The starting design is a 119-residue nanobody set against a mostly helical patch of a bacterial YdhG-like domain-containing protein. Every structure and binding outcome here is a computer prediction, and none has been measured in the lab.

Target: MAQPNKTVENDAAVEDCLDRVEPPERQADGRTVAALMARLSGETAHMWGAGIIGFGRYHYRYDSGREGDMCRIGFAPRKAELVFYLAGLDEADFAPLGRHRRGKGCLYIKRLSQIDMAVLERLIVQSIDHMDRIYPR

Starting nanobody: QVQLQESGGGLVQAGGSLRLSCAASGIDGDVLYAAWYRQTPGKQRERIAIIYSAGATIYVDSVKGRFTISRDDAKNTMYLQMNSLIPEDTAVYYCNLKILSGGRRTNFWGRGTQVTVSS

The predicted pose of the binder on its target:
């Protein structure tokens, strides 16, 4: 049986993570993203893995037989940038976003001031819709 | 209960314009997005325009530049402005809202309005 990810079950742990984010402008951006994801998903934030702030939950099983749980959407405030964990998006979806980077299935944004927040909101809602389709609640 | 009512459909000559309206009542949560779909006989419903709560819009290629989705939040009404209509636009048009309420995301649909474009 694959080892599942562990969930940090209270908001104090998420708040502790956010409180440690530097510099202050990335902390503010992180709080903005957390509030946005909470509003759009209707979920409370939980800590996942190595510093992921996640919303919602789904169960996966790979062909290898490895299985576990993961957040449906999430982000991680990292040293150099915010890392977003979104699914079901194409290259064209990101074109109007503004300054960003993509790799290994992740979206990377240095500062929210460098992107269109309405487009980011759209990407998050699109990801939630995708997850609802492939992992019905 | 959330209810959607479309209006503004009808018969129009090719090259003409129509504005569809979708009046919503009973909204009990956050509207994540509003969309217009259309359906021709024998085909599946196609989403042709969508507007997200923060204002981002997406259109399918066949209507881009000719149709405009918009909303009036004060009236709880969504619109589809359809210009330069062609016979291929003939369809039943449906409005759709996706609403988050009580942690649950639900689609609501109107009953549809017929648009017929004659040559």

Residues are numbered sequentially along each chain, not by an antibody scheme. All three of the nanobody's binding loops reach the target. In CDR1, L32 rests on target L40, and Y33 meets target V125 and D129. CDR2 lies along the target's helical stretch from A118 to Q126. In CDR3, K98 forms a salt bridge with target D129, L100 sits against target S41 and G42, and R105 reaches target D132 and its surroundings.

## Trial 1: I58L

Problem: In CDR2, the binder's I58 leans on target R122. With I58L, how would it fare against the starting design?

Solution: Better, by prediction, so I58L is kept. L58 touches the same arginine, and the contacts alone don't explain the gain. Leucine branches one carbon farther from the backbone than isoleucine, which may fit the arginine's hydrocarbon stem more comfortably.

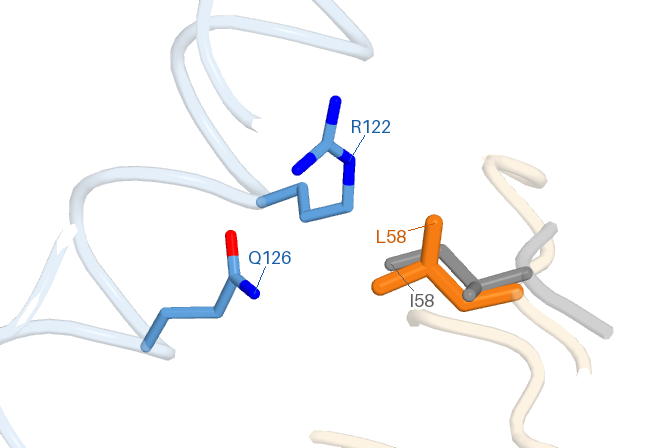
I58L near target R122 and Q126, with the old side chain in gray, the new one in orange and target residues in blue. The close-ups each come from a single predicted structure, whose polar contacts are dashed; the text follows the consensus of the predictions, so the two can differ.

## Trial 2: R104K

Problem: The binder's R104, in CDR3, has no lasting contact with the target. Is the R104K variant a worse binder than the best design so far?

Solution: No, the two are predicted to be comparable, and R104 stays. The lysine finds no steady partner either, although binder A56 picks up a contact with target A118. Exchanging one positive side chain for another away from the contact surface probably changes little.

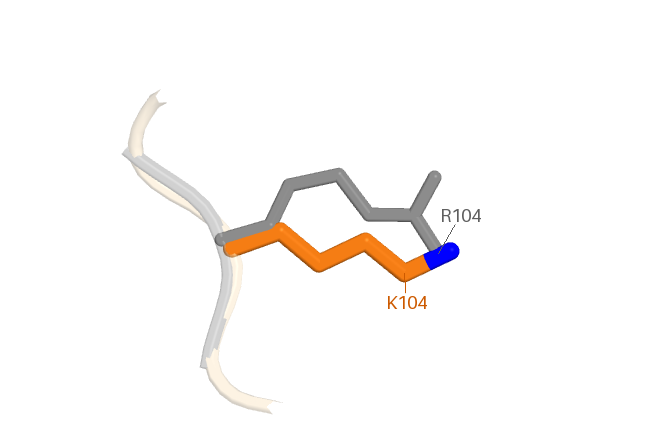
R104K, with no target residue close enough to be drawn.

## Trial 3: R105T

Problem: Also in CDR3, R105 hydrogen-bonds to the backbone of target S41, lies against I128 and forms a salt bridge with D132, while sitting near the target's like-charged R137. Is R105T going to bind worse?

Solution: Yes, far worse in the prediction, and the swap is dropped. The model cannot place this variant with confidence. Threonine is short and neutral, so it probably forfeits arginine's reach and salt bridge, a loss that would outweigh any relief from repulsion.

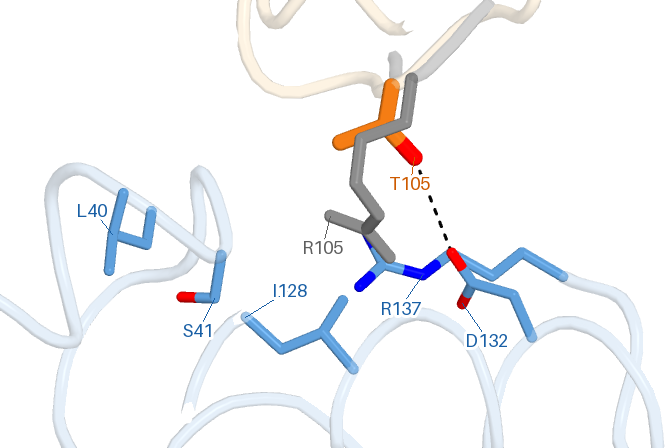
R105T beside target L40, S41, I128, D132 and R137.

## Trial 4: A54G

Problem: The binder's A54, in CDR2, nestles against target A118 and E121. Should A54G go into affinity maturation?

Solution: Yes, it is predicted to improve binding, and it joins I58L. G54 makes a backbone hydrogen bond to target E121, and binder A56 now touches target A118. Removing the methyl group may give the loop the room or flexibility to bring its backbone up to the glutamate.

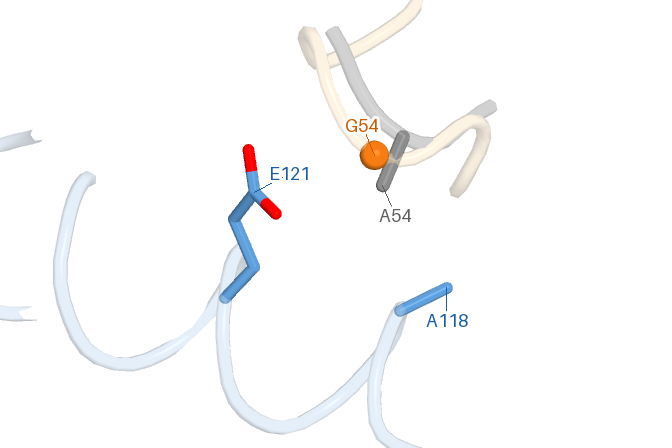
A54G next to target A118 and E121.

## Trial 5: L58F

Problem: The binder's L58 rests against target R122. Could L58F give a tighter hold?

Solution: No, the predicted hold is much looser, so leucine stays. No reliable binding arrangement emerges. Aromatic rings often pair well with arginine, but this spot may have room only for a smaller side chain such as leucine or isoleucine.

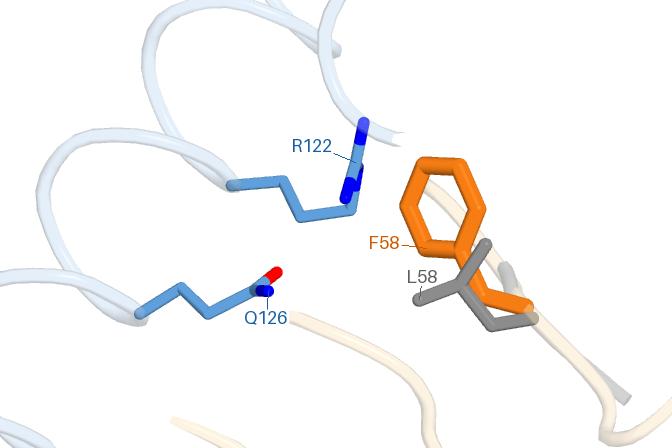
L58F near target R122 and Q126.

## Trial 6: Y33N

Problem: In CDR1, Y33 lies against target V125 and D129 and hydrogen-bonds to that aspartate. Does the Y33N variant lose affinity?

Solution: Yes, predicted affinity falls sharply, and Y33 is retained. The variant's position on the target is uncertain. Asparagine can form hydrogen bonds, but it is probably too short to cover the valine and reach the aspartate as tyrosine does.

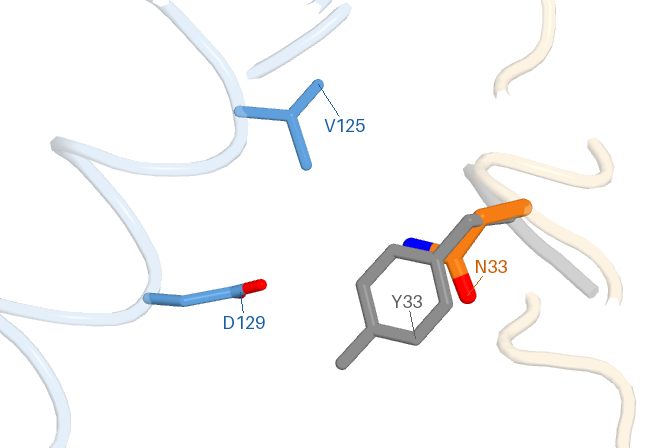
Y33N with target V125 and D129.

## Trial 7: S53A

Problem: The binder's S53, in CDR2, hydrogen-bonds to target E121. With S53A, how would it compare with the best design so far?

Solution: It is expected to bind far worse, so serine stays. A53 only grazes the glutamate, and binder R105 now lies near another positive charge, target R72. Alanine is serine without its hydroxyl, which points to the lost hydrogen bond as the likely main cost.

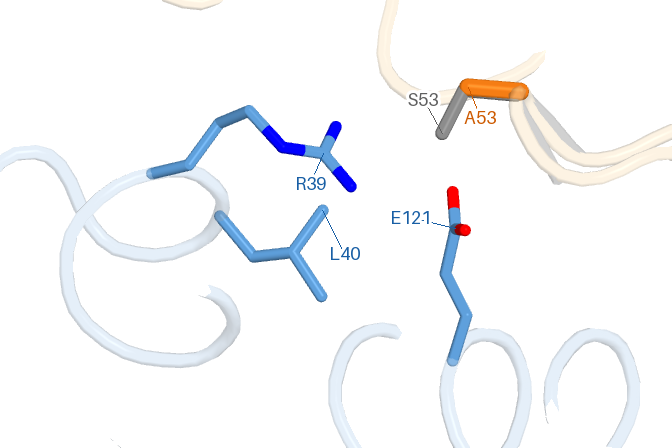
S53A among target R39, L40 and E121.

## Trial 8: Y52I

Problem: The binder's Y52, in CDR2, spreads across target R122, V125 and Q126. Is Y52I worse at binding?

Solution: Yes, much worse by prediction, and it is set aside. The model settles on no trustworthy complex. Isoleucine is hydrophobic but has neither tyrosine's flat ring nor its polar tip, so greasiness alone seems insufficient here.

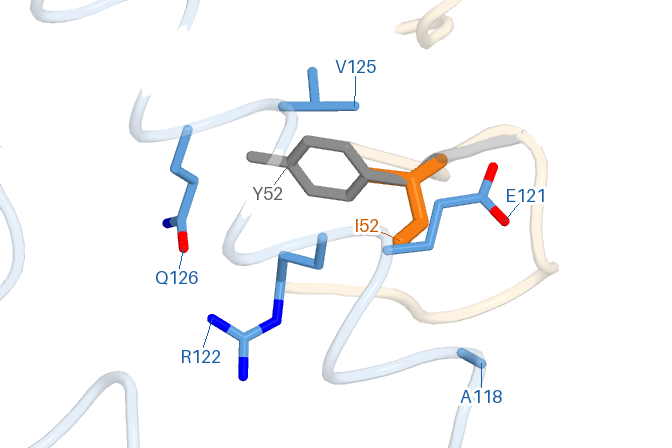
Y52I laid onto the earlier design's pose, with target A118, E121, R122, V125 and Q126.

## Trial 9: Y52S

Problem: Y52S puts a small polar residue where the binder's tyrosine meets target R122, V125 and Q126. Is it going to bind worse?

Solution: Yes, the computed binding is far weaker, and Y52 remains. This variant also lacks a dependable placement. Serine keeps a hydroxyl but holds it close to the backbone, probably leaving bare the surface that tyrosine covers.

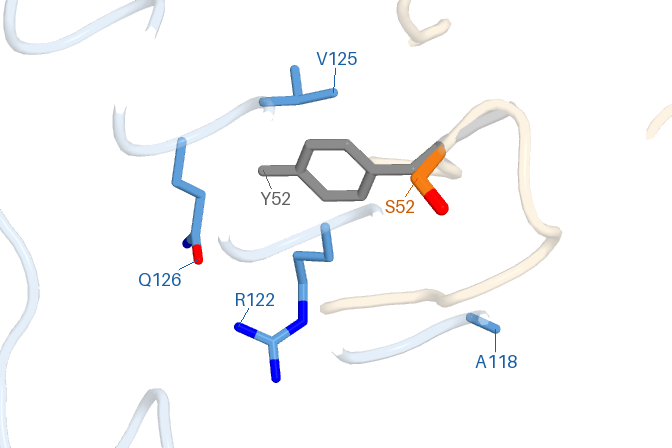
Y52S laid onto the earlier design's pose, with target A118, R122, V125 and Q126.

## Trial 10: Y52F

Problem: Y52F removes only the hydroxyl from the binder's ring that lies on target R122, V125 and Q126. Should it go into affinity maturation?

Solution: No, it is predicted to undermine binding badly. F52 touches the same three residues, while binder L100 loses its contact with target S41. That hardly explains so large a drop. The hydroxyl appears to matter, although the model shows no hydrogen bond from it to the target.

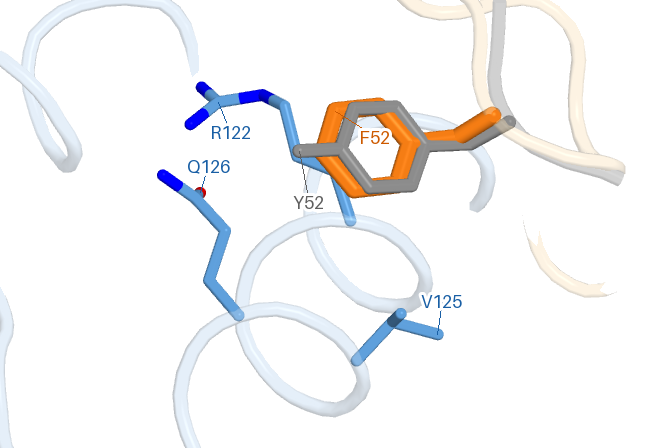
Y52F against target R122, V125 and Q126.

## Trial 11: L32S

Problem: In CDR1, the binder's L32 presses against target L40. Could L32S tighten the hold?

Solution: No, the modelled hold is far looser, and L32 is kept. Where this variant would sit is unclear. Two leucines shield each other from water, and a small polar serine probably cannot supply that hydrophobic contact.

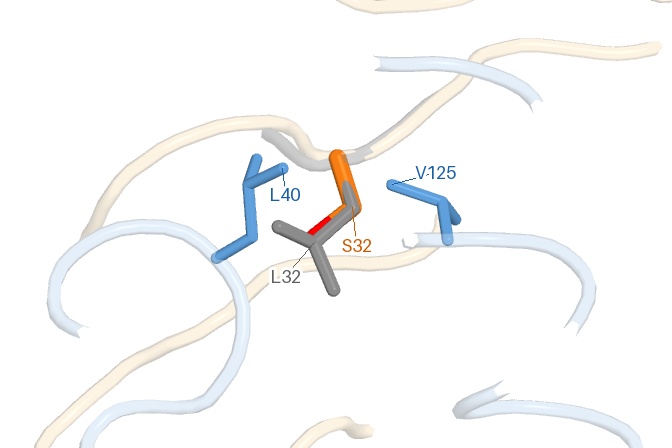
L32S laid onto the earlier design's pose, with target L40 and V125.

## Trial 12: A56D

Problem: In CDR2, the binder's A56 touches target A118 and R122. Does the A56D variant lose affinity?

Solution: No, it gains predicted affinity, and is carried forward with I58L and A54G. D56 keeps both contacts, adds target V119 and forms a salt bridge with R122. The likely benefit is a negative partner for an arginine that binder Y52 and L58 already lean on.

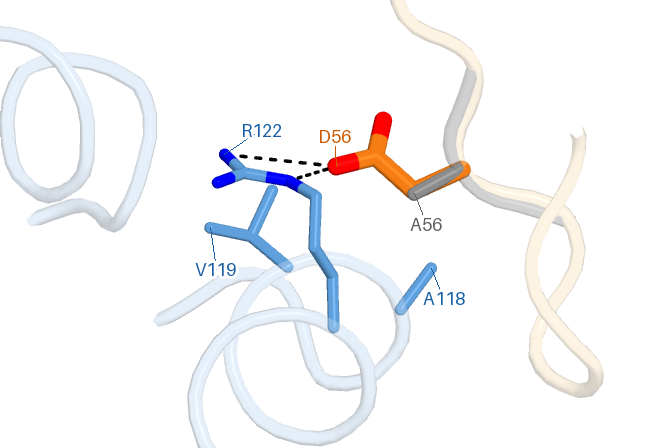
A56D beside target A118, V119 and R122.

## Trial 13: D56I

Problem: The binder's D56 contacts target A118, V119 and R122, pairing with the arginine's charge. How would D56I fare against the best design so far?

Solution: Far worse, the model predicts, so aspartate stays. I56 touches all three residues but cannot make the salt bridge. Elsewhere, binder L32 slips off target L40, and binder L58 off target R122. Beyond the lost charge, the branched side chain may nudge the nanobody out of position.

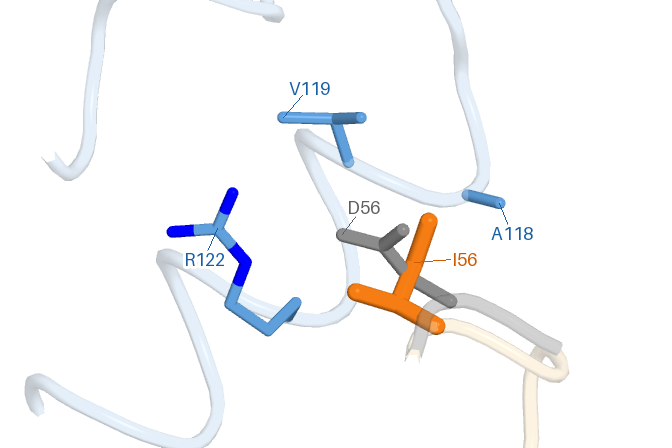
D56I beside target A118, V119 and R122.

## Trial 14: Y52A

Problem: Y52A trims the binder's side chain over target R122, V125 and Q126 to a methyl group. Is this variant worse at binding?

Solution: Yes, predicted binding is much poorer, and the swap is discarded. The model gives no convincing docked structure. Together with the isoleucine, serine and phenylalanine results, this suggests the position needs both tyrosine's ring and its hydroxyl.

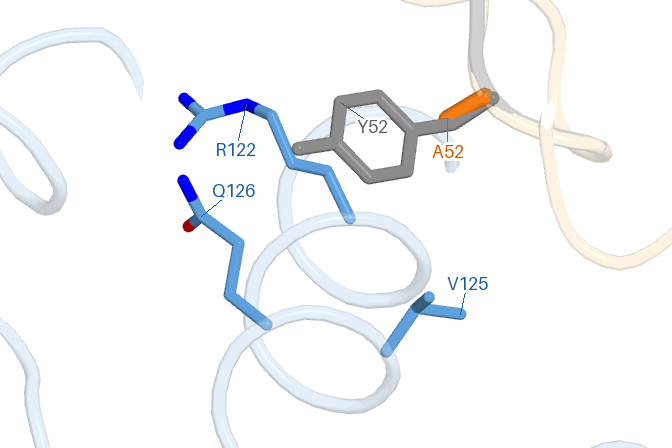
Y52A laid onto the earlier design's pose, with target R122, V125 and Q126.

## Trial 15: S53R

Problem: S53R replaces the binder's serine, which hydrogen-bonds to target E121, with a long positive side chain. Is it going to bind worse?

Solution: Yes, far worse as computed, and S53 remains. R53 does form a salt bridge with E121, but it also presses against the target's positive R39. Repulsion and bulk probably outweigh the new pairing. Given the alanine result, the site seems to suit a small, neutral hydrogen-bond donor.

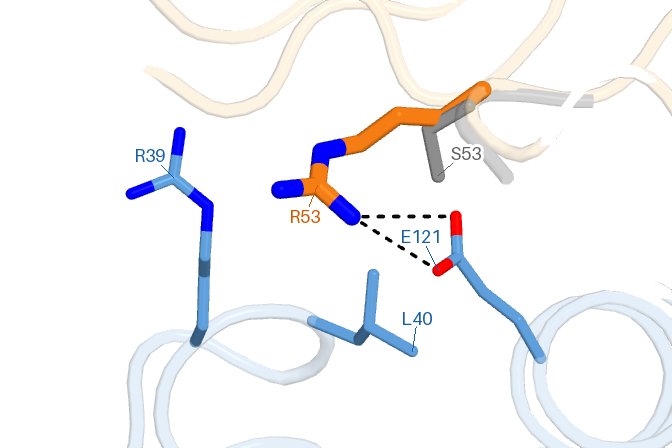
S53R among target R39, L40 and E121.

## Trial 16: D56T

Problem: The binder's D56 touches target A118 and V119 and makes a salt bridge with R122. Should D56T go into affinity maturation?

Solution: No, it is expected to weaken binding greatly, so D56 is kept. T56 touches only R122, without the salt bridge. Alanine, isoleucine and threonine all trail aspartate here, which suggests that negative charge counts for more than bulk or polarity alone.

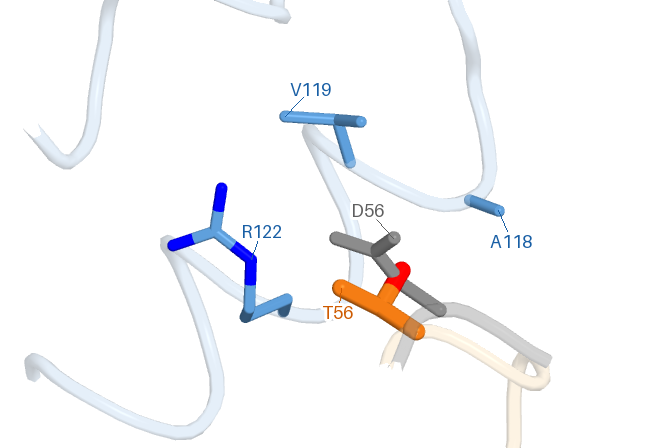
D56T beside target A118, V119 and R122.

## What this target wants

The best design overall carries I58L, A54G and A56D, all in CDR2. It is predicted to bind far better than the starting nanobody, with a confidently modelled interface.

Final nanobody: QVQLQESGGGLVQAGGSLRLSCAASGIDGDVLYAAWYRQTPGKQRERIAIIYSGGDTLYVDSVKGRFTISRDDAKNTMYLQMNSLIPEDTAVYYCNLKILSGGRRTNFWGRGTQVTVSS

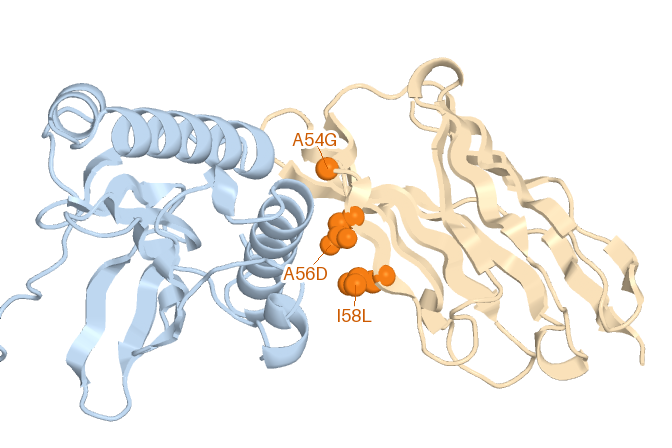
The final complex, with the target in pale blue, the binder in pale orange and the side chains that differ from the start as orange spheres.

The predictions favor a CDR2 fitted closely around two charged target residues. Target R122 is best served by tyrosine at binder position 52, aspartate at 56 and leucine at 58. Target E121 suits hydrogen bonds from small residues: serine at binder position 53 and the backbone of glycine at 54.

In the other loops, the predictions favor keeping the binder's hydrophobic L32 on target L40, its Y33 across target V125 and D129, and its long, positive R105 reaching target S41, I128 and D132. Binder K98 and L100 also make contacts but are untested, while position 104 accepts either arginine or lysine.

The swaps to avoid, by these predictions, are those that shrink the binder's side chains at 32, 33 or 105, remove the hydroxyl at 52 or 53, or give up the negative charge at 56. A bulky ring at 58 also fares poorly, as does an arginine at 53, where even a new salt bridge does not appear to offset crowding the target's R39.